# Shaping a nanobody against ISY1

The target is the pre-mRNA-splicing factor ISY1 homolog from Bilateria, possibly a single domain of it.

Target sequence: MPHSQERRPFLASECNELPKAEKWRRQIISEISKKVAQIQNAGLGEFKIRDLNDEINKLLREKGHWEVRIKELGGPDYRVRI

Starting nanobody (VHH): EVKLVESGGGLVQPGGSLRLSCAASGSISSLLKVGWYRQTPGKQRDLVADIMSYGGINYGDSVKGRFTISRDNTKNTVYLQMNSLKPEDTAVYYCYGLSLHKGRYWGQGTQVTVSS

The predicted pose of the binder on its target:
């Protein structure tokens, strides 16, 4: 099955497989990285920068939910590094 | 890797001011986000303020207008200026950094006590 046809669940609680939860976390990281690159490399107007920052923060909140789910599924605890 | 060390905590009277510093052993410019959380016993850590690598700033509702976050990349340090302090600001303040891939780094915490 092609990966391009699979969509990230809206709720992390709907995912019960650790490898898939890690995949969705990586997908969110990729989306955030693209938006950060847009802010850093383009001569953007003030409103576009605000929009991208809002989108990044929203994605970071979603990433956090997936990190909680990953821990619930027996994966690493990304929320605490020593 | 990044290690974070807080300083500047202490005892202060209501209405007073403190400035917290967070020195990093690695480059803070490589972290997507750096900032401050605080925790009282028995509660979860609450966001105080954070700042993005590209400059976006966010404050917790209870500190807006009283606290100011800033960073100095040349000194590899994040600052939190705390003005108009209230007893409810009493907490352990933690510096944190967010690596997009590796997760969150936390300092050891510094105690701030606001009491008459």
């Amino acid at each position: 099955m092609p990966h391009s046809q699979e969509r990230r669940p809206f709720l992390a609680s709907e995912c019960n497989e650790l490898p898939k939860a890690e995949k969705w976390r990586r997908q969110i990281i990729s989306e955030i990285s693209k938006k950060v690159a847009q802010i850093q490399n383009a001569g953007l107007g003030e409103f576009k920068i605000r929009d991208l920052n809002d989108e990044i923060n929203k994605l970071l909140r979603e990433k956090g939910h997936w990190e909680v789910r990953i821990k619930e599924l027996g994966g690493p605890d990304y929320r605490v590094r020593i | 890797e990044v290690k974070l060390v807080e300083s500047g905590g202490g005892l202060v009277q209501p209405g007073g001011s403190l400035r917290l510093s967070c020195a990093a052993s690695g480059s803070i410019s490589s972290l997507l986000k750096v900032g401050w959380y605080r925790q009282t016993p028995g509660k979860q850590r609450d966001l105080v303020a954070d700042i993005m690598s590209y400059g976006g700033i966010n404050y917790g509702d209870s500190v807006k207008g009283r606290f100011t976050i800033s960073r100095d990349n040349t000194k590899n340090t994040v600052y939190l200026q705390m003005n108009s302090l209230k007893p409810e600001d009493t907490a352990v303040y933690y510096c944190y950094g967010l690596s997009l891939h590796k997760g969150r780094y936390w300092g050891q915490g510094t105690q701030v006590t606001v009491s008459s």

The site combines a helical surface, running from target R25 to K63, with a loop from Y78 to I82. The binder meets it mainly through its three variable loops, CDR1, CDR2 and CDR3. Residues are numbered sequentially along each chain, not by an antibody scheme.

All structures and binding changes here are computed, not measured. Each trial mutates the reference, the best binder so far, and is compared with it.

## The helical surface and its edges

Problem: Binder M52 grazes target N53, I56, N57 and L60, while the backbone of binder K102 hydrogen-bonds to target R81. What do M52S and K102Y do together?

Solution: Predicted binding is reduced. S52 has no lasting contact, Y102 only brushes target R25 and Y78, and binder Y54 loses its hydrogen bond to target N53. Either mutation could be responsible.

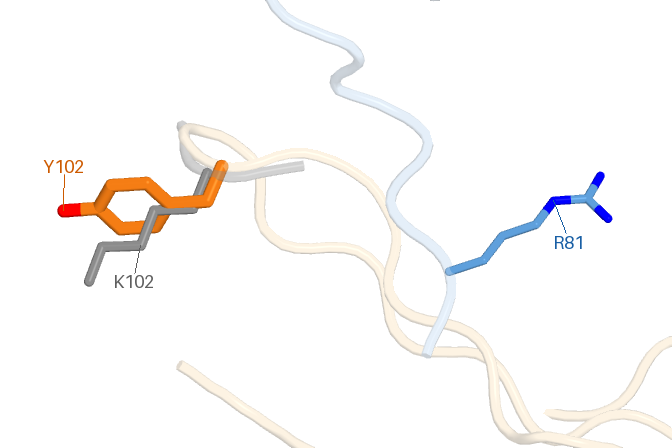
K102Y beside target R81, with the old side chain gray, the new one orange and the target blue. Here and below, any dashes link polar atoms that lie close in one sampled model; the text counts only contacts that most of the models share.

Problem: Binder H101 rests on target I29 and makes a backbone hydrogen bond to R25. How does H101W fare?

Solution: Predicted binding is essentially unchanged. Tryptophan keeps both contacts and also reaches target R26, to no evident benefit.

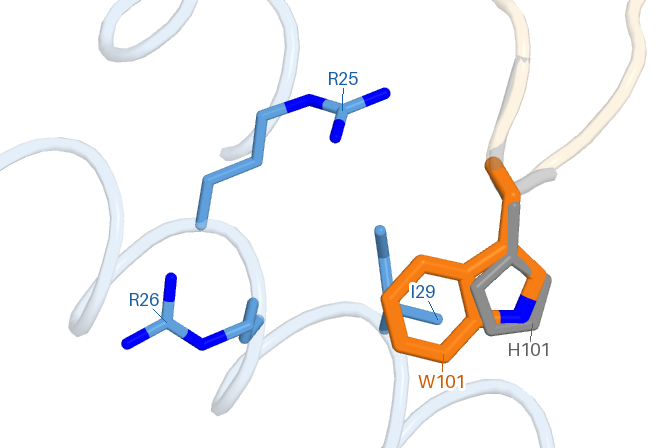
H101W with target R25, R26 and I29.

Problem: Binder K33 lightly touches target N57 and L60. What follows from K33H?

Solution: Predicted binding stays about level. Histidine settles against target L60, and binder Y54 switches its hydrogen bond from target N53 to N57. The backbone of binder G55 bonds to target N53, and binder Y105 meets target I82. These shifts may offset one another.

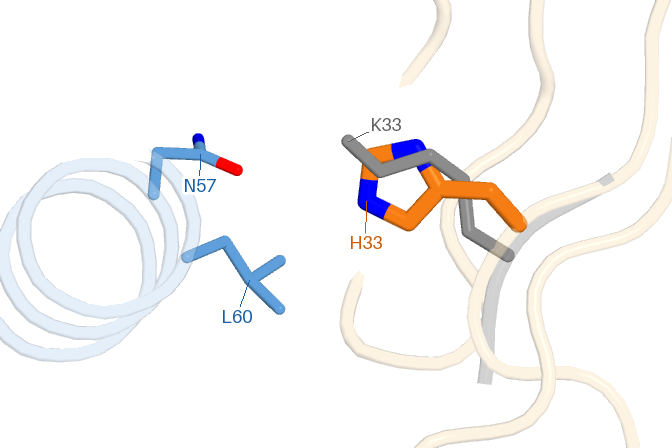
K33H with target N57 and L60.

Problem: Binder Y54 lies against target V36, I39, N53 and I56, and hydrogen-bonds to N53. What happens with Y54E?

Solution: The mutation is expected to hurt badly. The binder can no longer be placed reliably, so its contacts are unknown. A charged carboxylate probably suits this largely nonpolar patch poorly.

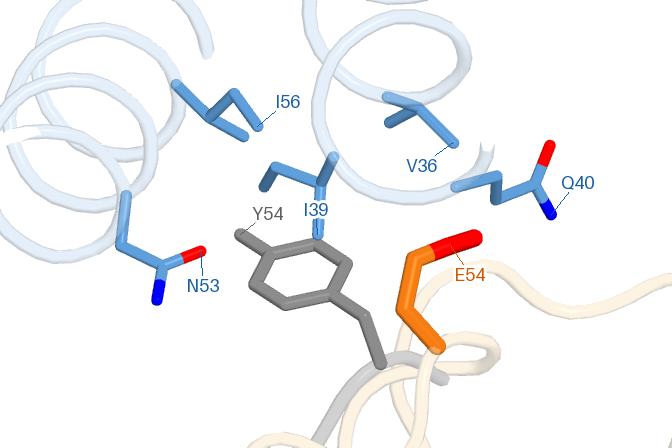
Y54E with target V36, I39, Q40, N53 and I56.

Problem: Binder L100 nestles among target I29, I32 and K63, with a backbone hydrogen bond to K63. How does L100M compare?

Solution: It is a poorer predicted binder. Methionine adds a backbone bond to target R25 but no longer packs against K63. Branched leucine may fill this space better than a flexible, straight chain.

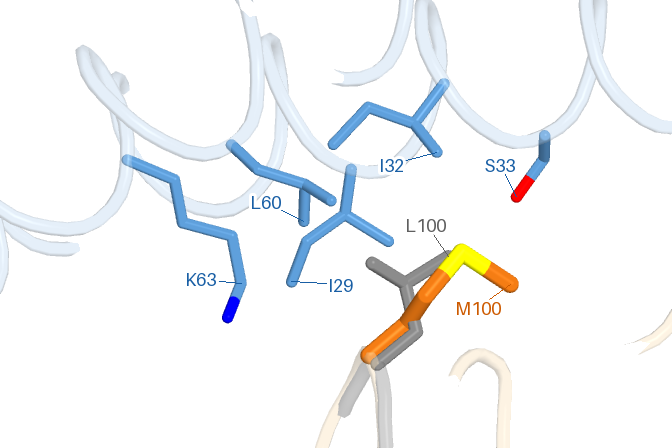
L100M with target I29, I32 and K63.

Problem: Binder Y54 spans target V36, I39, N53 and I56. What does Y54I do?

Solution: Predicted binding is sharply reduced. Isoleucine retains only target V36. New contacts from binder K33 to target N57 and L60, and from binder M52 to target I56, do not compensate. Hydrophobicity alone seems insufficient without tyrosine's reach and hydrogen bond.

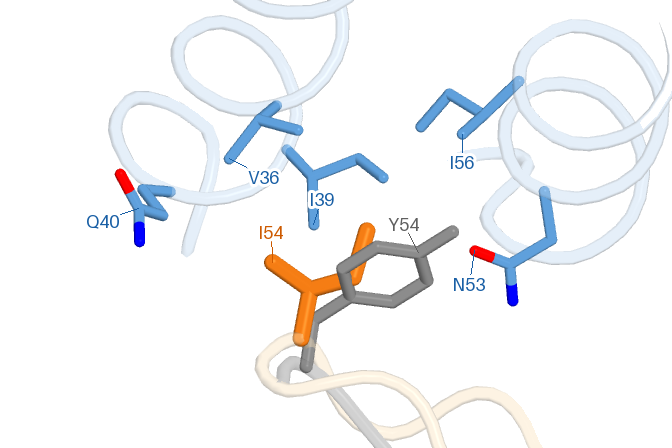
Y54I with target V36, I39, Q40, N53 and I56.

## Around CDR3 and CDR1

Problem: Binder G103 skims target R25, Y78 and R81. What comes of adding a methyl group with G103A?

Solution: It is expected to hurt. Alanine presses on target Y78, but binder K102 loses its backbone bond to target R81. The loop may need glycine's small size or flexibility to align there.

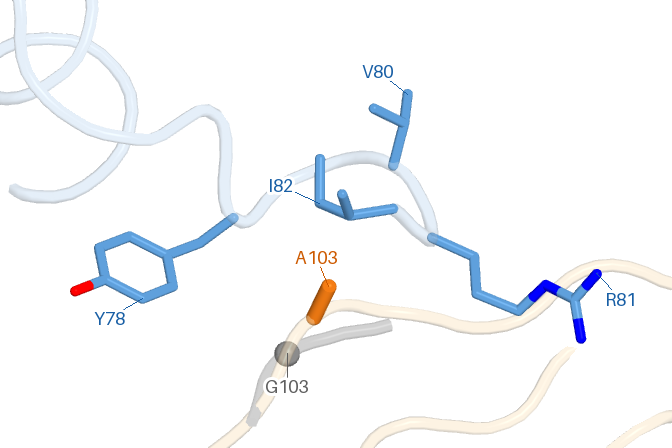
G103A with target Y78, V80, R81 and I82.

Problem: Binder L100 sits against target I29, I32 and K63. How does the larger side chain of L100W fare?

Solution: The variant is a far poorer predicted binder, with no dependable model of the complex. The indole ring is plausibly too bulky for the space between these helical residues.

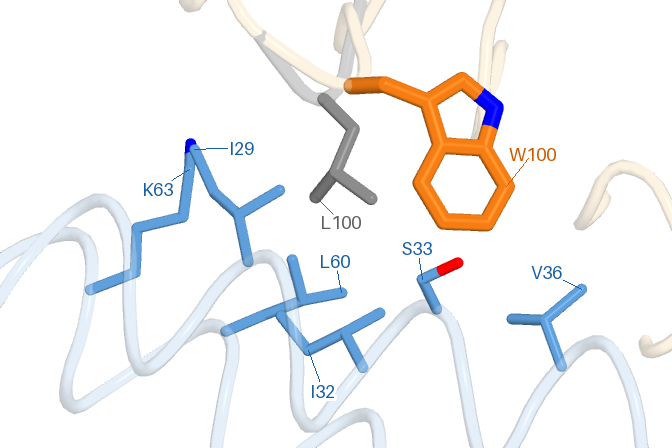
L100W with target I29, I32, V36, L60 and K63.

Problem: Binder K33 makes only glancing contact with target N57 and L60. What is the effect of K33L?

Solution: Predicted binding is greatly reduced, and the binder's placement becomes uncertain. Lysine's sparse contacts do not explain this. Since histidine is tolerated, the position may need a polar side chain.

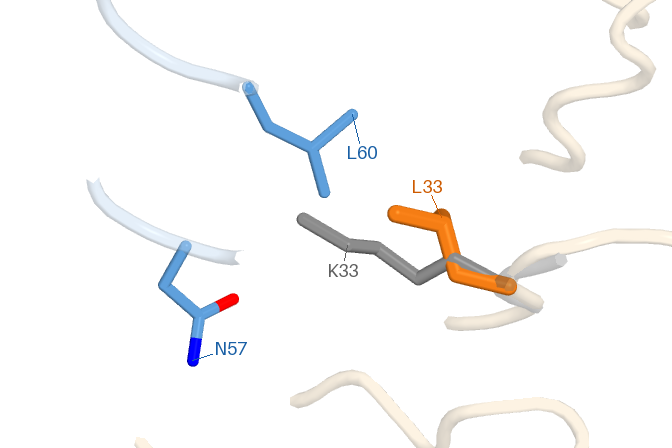
K33L laid onto the earlier design's pose, with target N57 and L60.

Problem: Binder R104 pairs backbone to backbone with target Y78 and R81, and leans on R79. What does R104M change?

Solution: Predicted binding is improved, and this design becomes the reference. Methionine makes the same contacts, so they do not explain the gain. Removing a positive charge near target R79 and R81 may ease repulsion.

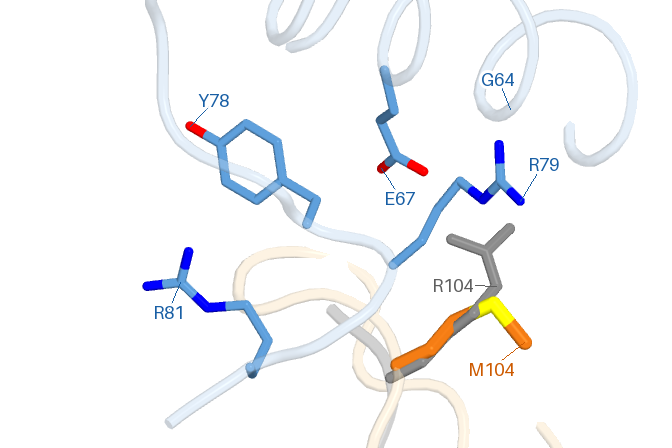
R104M with target E67, Y78, R79 and R81.

Problem: Binder K33 brushes target N57 and L60. Binder L100 contacts target I29, I32 and K63, its backbone now bonding to both R25 and K63. What happens when K33L and L100F come together?

Solution: The pair is expected to hurt severely, and no trustworthy pose emerges. K33L alone does similar damage in the previous reference, so phenylalanine's own effect cannot be read.

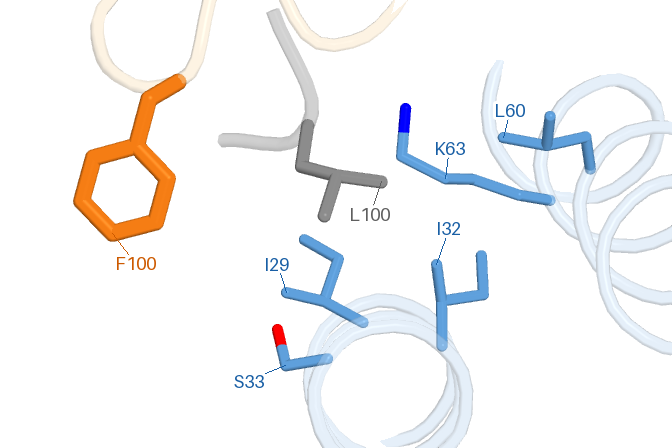
L100F laid onto the earlier design's pose, with target I29, I32 and K63.

## CDR2 and the helices

Problem: Binder S53 just reaches target Q40. What does S53I do?

Solution: Predicted binding is about the same. Isoleucine only grazes target V36 and Q40, probably burying too little surface to matter.

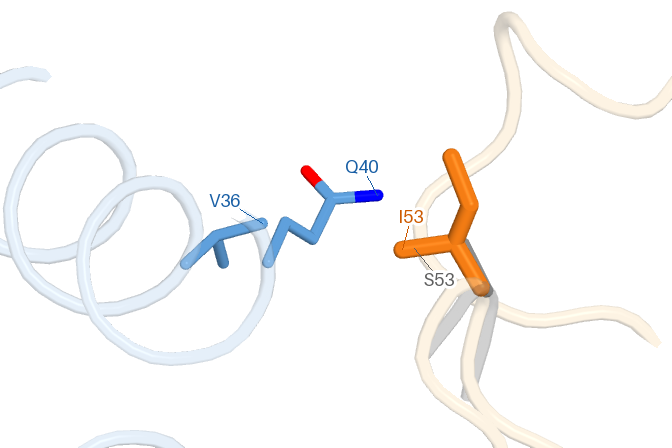
S53I with target V36 and Q40.

## CDR3 and the target loop

Problem: Binder G103 lies at the fringe of target R25, Y78 and R81. How does G103L compare?

Solution: It is a much poorer predicted binder. Leucine contacts target Y78, but three backbone bonds disappear: binder L100 to target R25, and binder K102 and M104 to target R81. As with alanine, a side chain here appears to displace CDR3, and the larger one costs more.

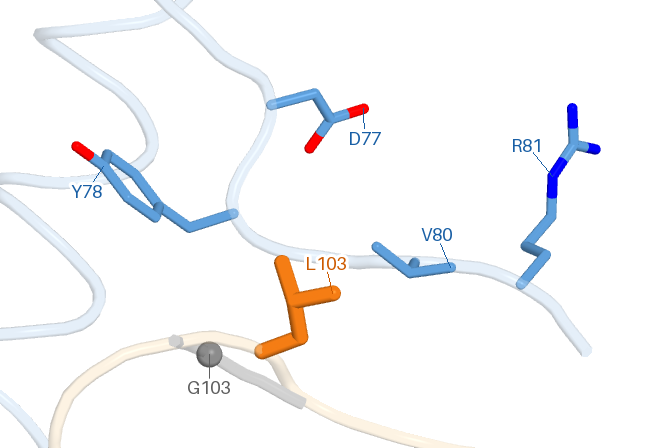
G103L with target D77, Y78, V80 and R81.

## The flanks of CDR2 and CDR3

Problem: Binder G56 has no persistent contact with the target. What follows from G56I?

Solution: The mutation is expected to help, and it joins R104M in the reference. The new isoleucine lies against target N53, probably extending the surface that binder Y54 already covers.

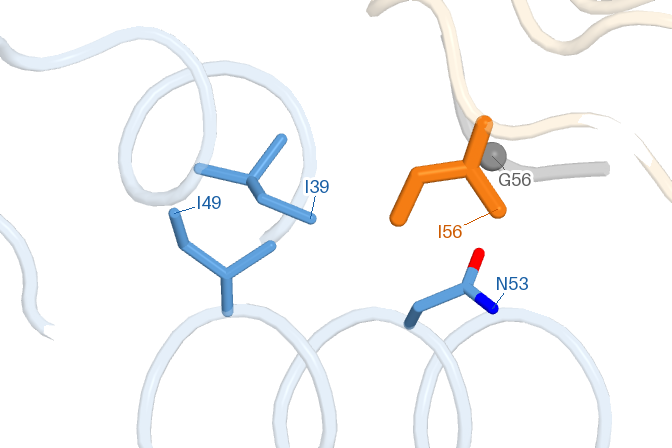
G56I with target I39, I49 and N53.

Problem: Binder H101 still touches target I29 and bonds through its backbone to R25. What is the effect of H101R?

Solution: Predicted binding is effectively unchanged. Arginine preserves both contacts, as tryptophan does, suggesting that they depend little on the side chain's identity.

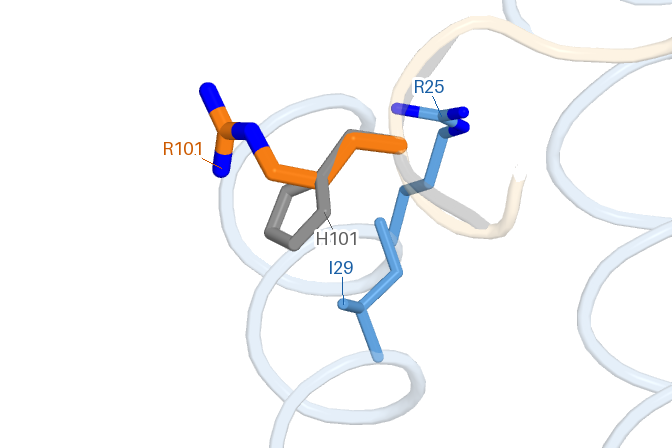
H101R with target R25 and I29.

Problem: Binder H101 contacts target R25 and I29, while binder M104 pairs with the backbone of target Y78 and R81 and rests on R79. What do H101M and M104S do together?

Solution: They give a better predicted binder, and both enter the reference. Each position keeps its contacts, which leaves the gain unexplained, and neither mutation can be credited alone.

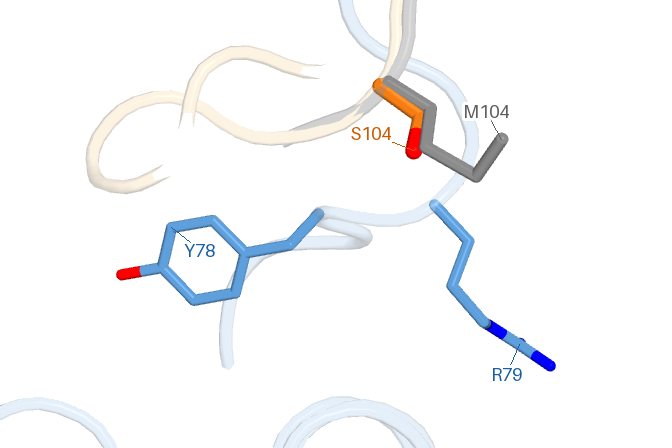
M104S with target Y78 and R79.

Problem: Binder S99 makes faint contact with target K63. How does S99V fare?

Solution: Predicted binding is much the same, so the reference keeps serine. Valine finds no stable partner on the target, suggesting that this position contributes little directly.

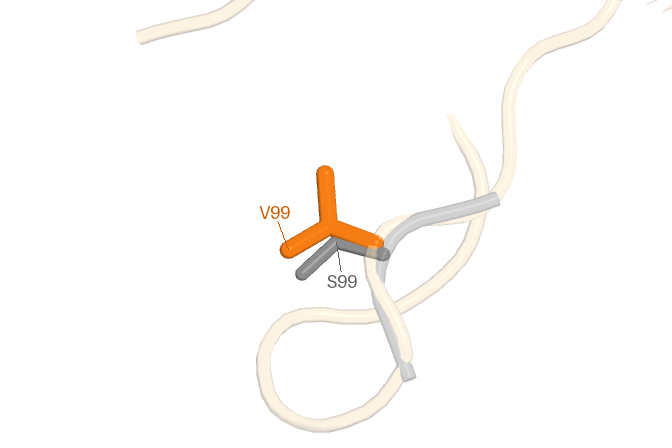
S99V, with no target residue near enough to draw.

## The whole interface

The best design carries G56I, H101M and R104S, the last by way of methionine. It is a far better predicted binder than the start, and its interface is modelled with confidence.

Final sequence: EVKLVESGGGLVQPGGSLRLSCAASGSISSLLKVGWYRQTPGKQRDLVADIMSYGIINYGDSVKGRFTISRDNTKNTVYLQMNSLKPEDTAVYYCYGLSLMKGSYWGQGTQVTVSS

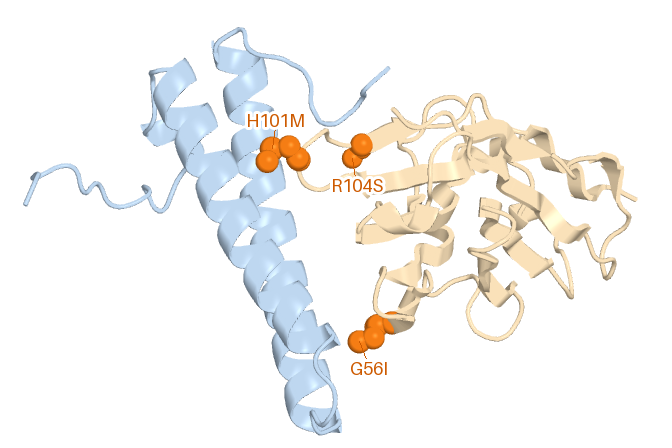
The final complex, with the target pale blue, the binder pale orange and side chains that differ from the start as orange spheres.

On the helices, the predictions favor two closely fitted binder residues. Y54 supplies an aromatic ring for target V36, I39 and I56 and a hydrogen bond to N53, with an isoleucine at binder position 56 adding packing alongside. L100 supplies a medium, branched side chain for target I29, I32 and K63. Binder L32 and L98, both untested, cover target L60.

Along the target loop, the predictions favor intact backbone hydrogen bonds from binder positions 102 and 104, with glycine at 103 and an uncharged residue at 104, either methionine or serine (tested only with M101). Binder Y105 and W106, also untested, complete this edge. Binder position 101 accepts varied side chains, and 53 and 99 tolerate the substitutions tried.

In the binder, the predictions argue against glutamate or isoleucine at 54, methionine or tryptophan at 100, leucine at 33, and added bulk at 103.